Nanobody variants against a bacterial Nudix hydrolase domain-containing protein

Target sequence: MSVDKACPVVLRRREILEILAFEHPLAGLQLVKGSVEPGEPTDVAAARELFEEAGIQGTAVRALGTWRAPATGHLWAFHECHVAQPLPETWVHHAEDDGGHEFRFFWHPLMSEPGAAWHQLFKDALGFIRLSLATPD

Starting nanobody, numbered sequentially along the chain like the target: QVQLVESGGGLVQAGGSLRLSCAASGITDRIVYMGWYRQAPGKERELVAGITLLLGITYYADSVKGRFTISRDNAKNTVYLQMNSLKPEDTAVYYCAAMERGEVYEYYWGQGTQVTVSS

Nothing here is measured: all structures and all effects on binding are model predictions.

Variant 1. Y33F+Y59N+Y107E is predicted to bind far more weakly than the starting design, which remains the template. In the template, the binder's Tyr33 (CDR1) rests on target Leu131, Tyr59 (CDR2) on Met111 and Arg130, and Tyr107 (CDR3) on Pro70. The variant yields no reliable complex, so its contacts are unknown. Replacing two broad rings with smaller polar groups plausibly costs packing, but the three edits cannot be separated.

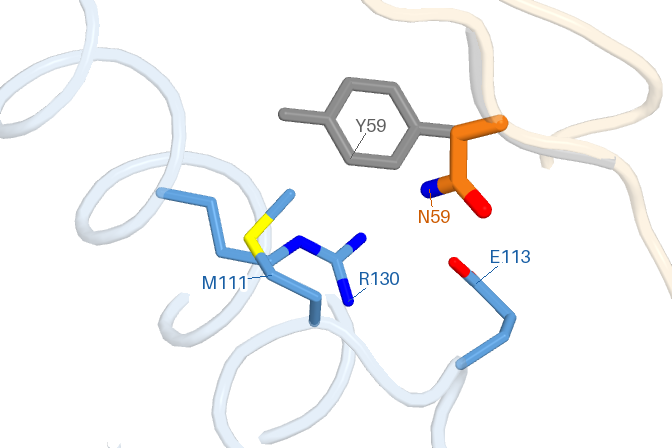
Y59N overlaid on the template's pose near target Met111, Glu113 and Arg130, with the old side chain gray, the new one orange and target residues blue. Here and below, any dashes link polar atoms that lie close in one sampled model; only those that persist from model to model count as bonds in the text.

Variant 2. Y59R+E103P ranks about level with the template and is not kept. The binder's Arg59 trades tyrosine's packing for a salt bridge with Asp124, on a target helix. In CDR3, Glu103 lies against target Met1, whereas Pro103 only grazes Thr66. The binder's Met99 also loses its packing on target Phe128 and Leu131, so the new charge pair may be offset by lost nonpolar contact.

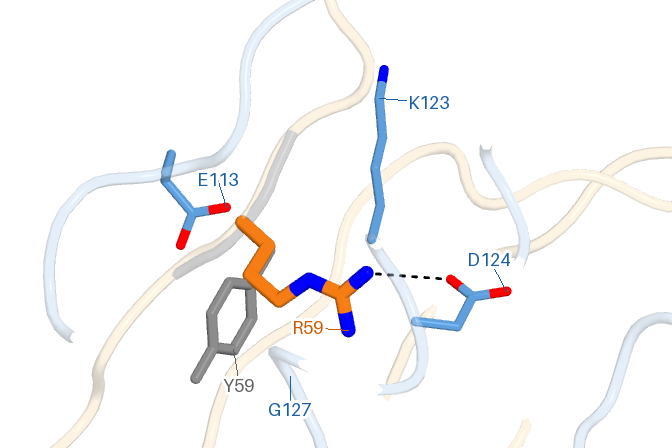
Y59R near target Glu113, Lys123 and Asp124, with the old binder overlaid on the new pose.

Variant 3. With Y59L+E103S, the design ranks far lower, and the template stands. No dependable pose emerges to show what replaces the contacts of binder Tyr59 with target Met111 and Arg130, or of Glu103 with Met1. Variant 2 changes the same positions without penalty, so neither original residue is indispensable. Leucine may suit position 59 poorly, having neither tyrosine's flat face nor arginine's charge, though serine could also contribute.

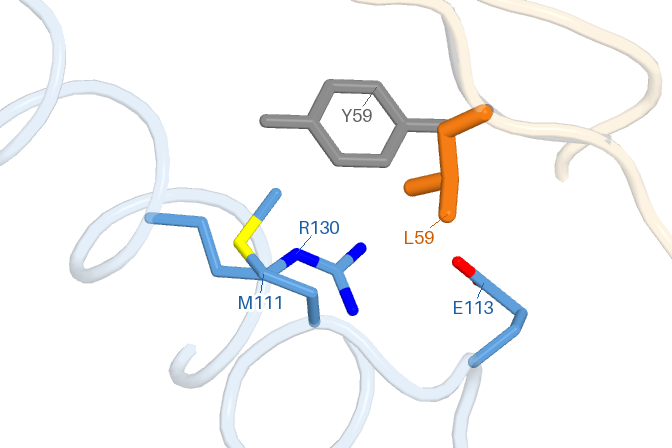
Y59L overlaid on the template's pose beside target Met111, Glu113 and Arg130.

Variant 4. R101P+E106W is predicted to bind much worse and is dropped. Both edits remove charge pairs from CDR3: in the template, Arg101 pairs with target Asp137 and hydrogen-bonds to the Pro136 backbone, while Glu106 packs and pairs with target Arg68. The model cannot place the variant with confidence. Proline restricts the backbone and tryptophan adds bulk, so a distorted loop is as plausible a cause as the missing charges.

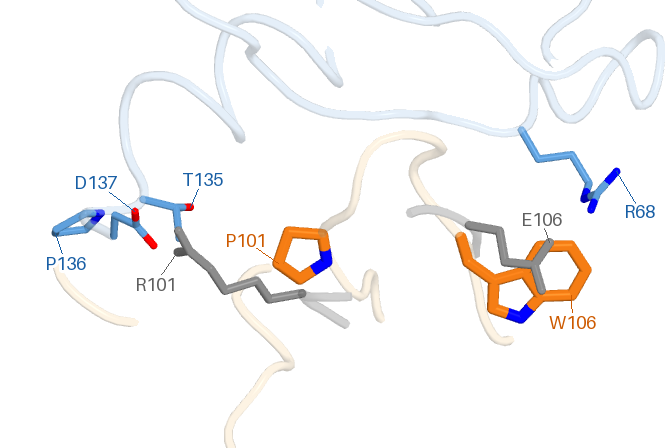
R101P and E106W overlaid on the template's pose near target Arg68, Pro136 and Asp137.

Variant 5. Y33K+L55V ranks far below the template, with no trustworthy pose, and is discarded. The binder's Leu55 in CDR2 only brushes target Ala134, so valine has little direct contact to lose. Lys33 seems the likelier cause, since it would put a charge where an aromatic ring covers the nonpolar target Leu131, but it is not tested alone.

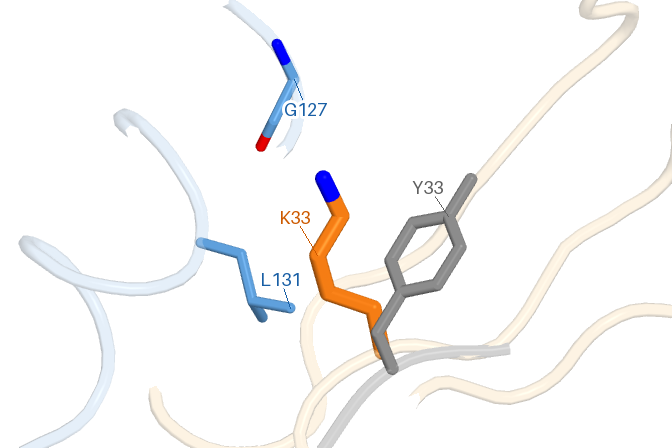
Y33K overlaid on the template's pose next to target Gly127 and Leu131.

Variant 6. For V104K+Y105L+E106W, predicted binding is much weaker, and the template is unchanged. These CDR3 residues run along a target strand. The binder's Val104 contacts target Met1 and Leu75, Tyr105 makes backbone-to-backbone hydrogen bonds with Thr66 and Arg68 while its ring meets Trp67 and Phe128, and Glu106 pairs with Arg68. The variant has no convincing pose. Leucine could in principle keep the backbone bonds, but losing the ring and altering both neighbors may unseat the segment.

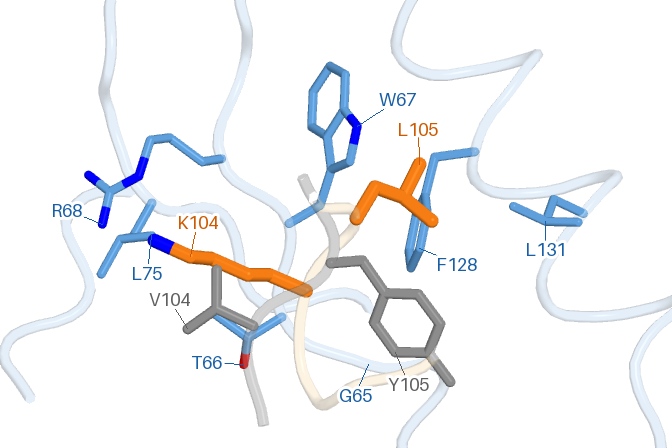
Y105L and V104K overlaid on the template's pose near target Thr66, Trp67, Arg68, Leu75 and Phe128.

Variant 7. L55M+R101K+E106Q leaves the ranking essentially unchanged and is not adopted. The binder's Met55 skims target Ala134, as leucine does. Lys101 makes only slight contact with target Pro136 and Asp137, giving up arginine's hydrogen bond and salt bridge, and Gln106 hydrogen-bonds to Arg68 in place of a charge pair. Neither salt bridge appears essential, which suggests that variant 4 suffers from more than lost charge.

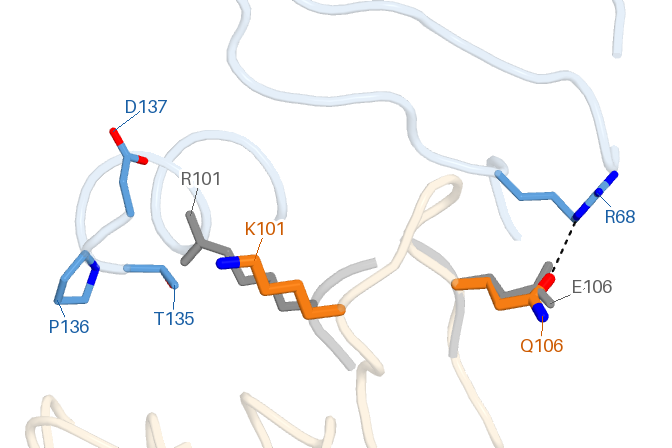
R101K and E106Q with target Arg68, Pro136 and Asp137.

Variant 8. Y33W+Y59R+E103P is predicted to bind more tightly and becomes the template. The pose shifts, and the binder's Arg59 leaves target Met111 and Arg130 to form salt bridges with Glu113 and Asp124 and a hydrogen bond to the Lys123 backbone. Binder Tyr107 gains a hydrogen bond to target Trp67 and framework Trp109 settles on Pro70, while Arg101 loses its pairing with Asp137. Pro103 again just reaches target Thr66. Only Y33W distinguishes this design from variant 2, so tryptophan accounts for the gain in this background. It touches target Leu131 less than tyrosine does, so its benefit is probably indirect, through the altered pose.

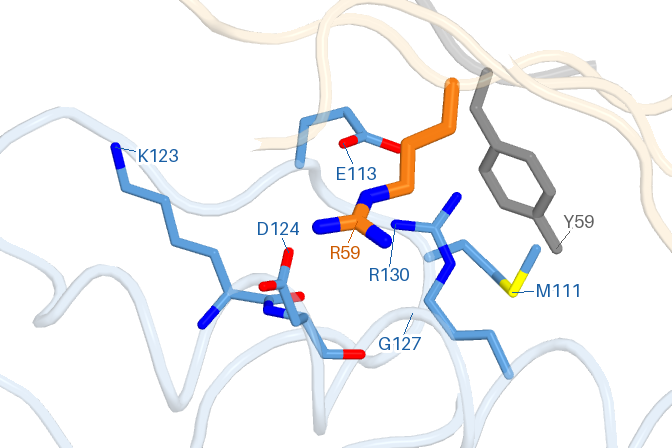
Y59R among target Met111, Glu113, Lys123, Asp124 and Arg130.

Variant 9. L54M+R59K ranks lower than the new template and is set aside. In CDR2, Leu54 and Met54 both make only marginal contact with target Pro136. The binder's Lys59 still lies against target Glu113, but it loses both salt bridges and the backbone hydrogen bond, and its charge sits near Arg130. This suggests that positive charge alone is not enough: arginine's flat guanidinium group can engage several acceptors more readily than lysine's single amine.

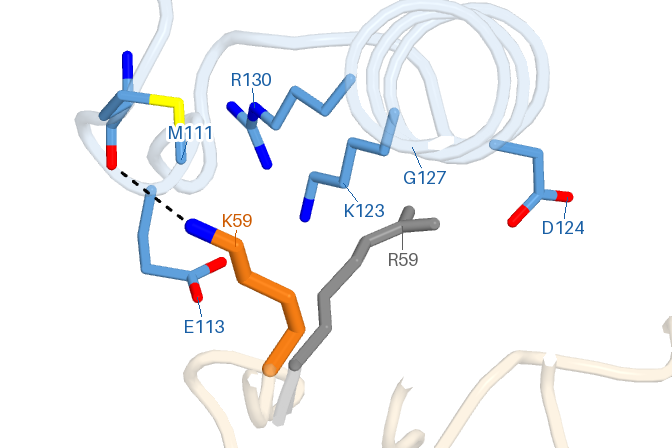
R59K near target Glu113, Lys123, Asp124 and Arg130.

Variant 10. Predicted binding is far worse for W33R+R59Y+M99L, which gives no reliable complex and is not retained. The edits would place a charge near target Leu131, remove the binder's salt bridges to Glu113 and Asp124, and shorten the CDR3 side chain lying on Phe128 and Leu131. The result echoes that of lysine at position 33 in variant 5, although any of the three edits could contribute.

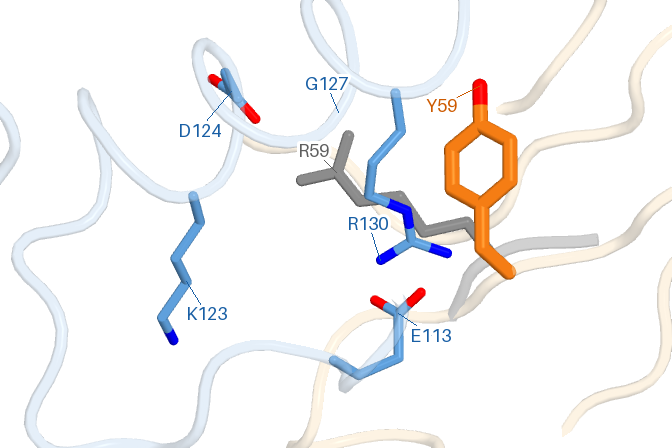
R59Y overlaid on the template's pose near target Glu113, Asp124 and Arg130.

Variant 11. V32I+P103I+Y105F is predicted to bind about as well as the template, which stays. The binder's Ile32 in CDR1 covers target Leu131 as valine does, and Ile103 only brushes Met1 and Thr66. Phe105 preserves the backbone bonds to target Thr66 and Arg68 and the packing on Trp67 and Phe128, so the tyrosine hydroxyl seems dispensable. Binder Arg59 exchanges its salt bridge to target Asp124 for contacts with Arg130 and the Met111 backbone.

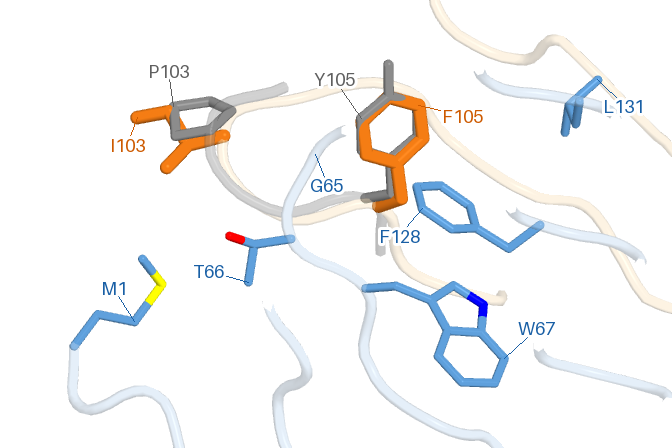
Y105F and P103I with target Met1, Thr66, Trp67 and Phe128.

Variant 12. T58A+M99L ranks higher and is carried forward as the template. Position 58 in CDR2 has no persistent target contact before or after. The binder's Leu99 only skirts target Trp67 and Leu131, whereas methionine packs on Phe128 and Leu131, so the edited residues' own contacts do not explain the gain. New contacts arise in the framework: Tyr37 packs against and hydrogen-bonds to target Asp124, which Arg59 releases, and the Leu47 backbone bonds to target Gln120. Either edit may let the binder sit closer to this helix. Leu99 is evidently tolerated here, which points toward the other two edits in variant 10.

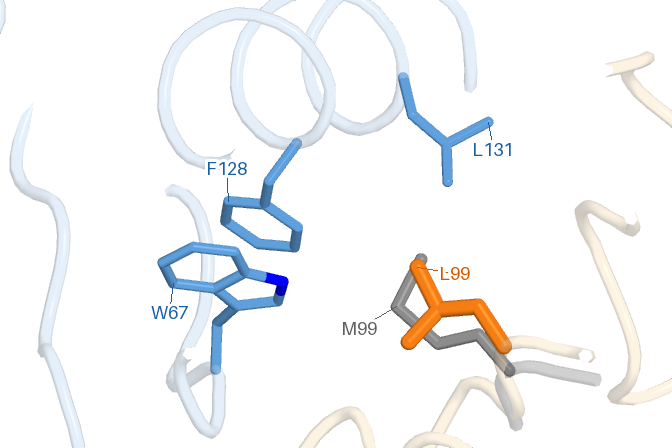
M99L beside target Trp67, Phe128 and Leu131.

Variant 13. R101N+Y107L is predicted to bind far more weakly, and the template is retained. The binder's Arg101 now has only a glancing contact with target Thr135, whereas Tyr107 hydrogen-bonds to Trp67 and packs on both Trp67 and Pro70. No credible pose is found for the variant. Leucine offers neither a ring face nor a hydrogen-bonding side chain, making Y107L the more likely, though unproven, cause.

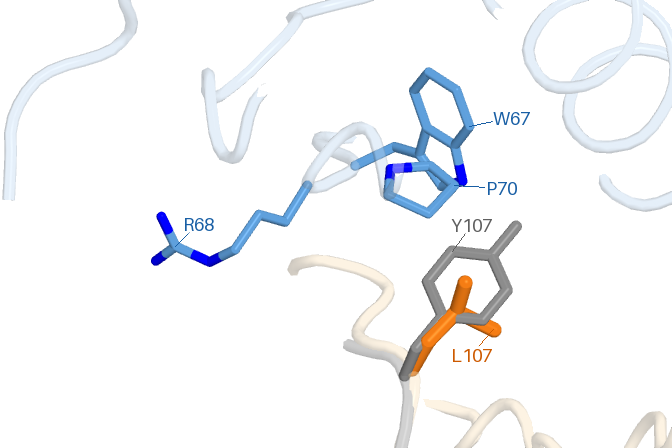
Y107L overlaid on the template's pose near target Trp67, Arg68 and Pro70.

Variant 14. R59Y+Y107W also ranks much lower and is not kept, and its pose is uncertain. In the template, the binder's Arg59 pairs with target Glu113, bonds to the Met111 backbone and packs on Met111 and Arg130, despite the latter's like charge. Tyrosine is accommodated here in the starting design but cannot form that salt bridge. Trp107 stays aromatic, yet it is larger and lacks the hydroxyl, so it may fit target Trp67 and Pro70 less well. Their separate effects are unknown.

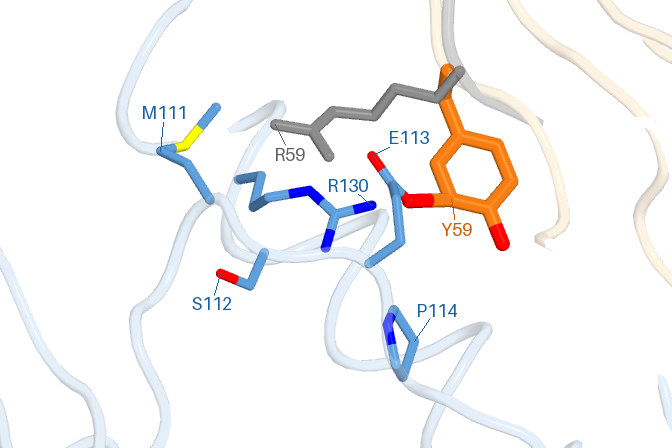
R59Y near target Met111, Glu113 and Arg130.

Variant 15. With L54R+P103E, the design is predicted to bind better and replaces the template. The binder's Leu54 has no lasting contact, and Arg54 reaches target Ala134 and Thr135 only lightly. Glu103, restoring the starting residue, grazes target Thr66 just as proline does. These slight contacts do not explain the improvement, and neither edit can be credited alone.

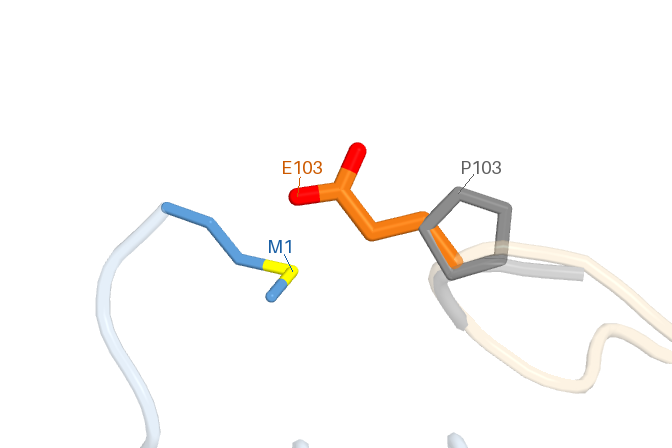
P103E near target Met1.

Variant 15 is the best design overall and ranks far higher than the start, with a confidently predicted interface. Its net edits are Y33W+L54R+T58A+Y59R+M99L.

Final sequence: QVQLVESGGGLVQAGGSLRLSCAASGITDRIVWMGWYRQAPGKERELVAGITLRLGIARYADSVKGRFTISRDNAKNTVYLQMNSLKPEDTAVYYCAALERGEVYEYYWGQGTQVTVSS

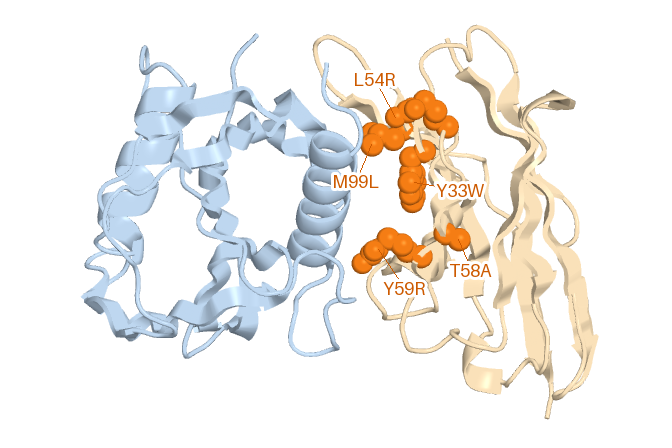
The final complex, with the target pale blue, the binder pale orange and side chains that differ from the start as orange spheres.

Against this target, the predictions favor a CDR3 that pairs its backbone with the Thr66–Arg68 strand. Binder position 105 suits an aromatic ring, tyrosine or phenylalanine, over target Trp67 and Phe128. It is flanked by Val104 on target Thr66 and Leu75, and by glutamate or glutamine at 106 facing Arg68. Tyrosine is favored at 107 against target Trp67 and Pro70: all three replacements occur in much lower-ranked variants, though always with other edits.

Elsewhere, the predictions favor arginine at binder position 59 to engage target Glu113 and the Met111 backbone, and valine or isoleucine at 32 on Leu131, with tryptophan at 33 alongside. The framework also carries the interface, with Tyr37 on target Asp124, Glu44 on His119, Leu47 on Gln120, and Arg45 and Trp109 at Pro70. Binder position 103 accepts varied side chains. Judging from combined edits, the changes to avoid are a positive charge at 33, lysine, leucine or asparagine at 59, tryptophan at 106, and loss of the rings at 105 and 107.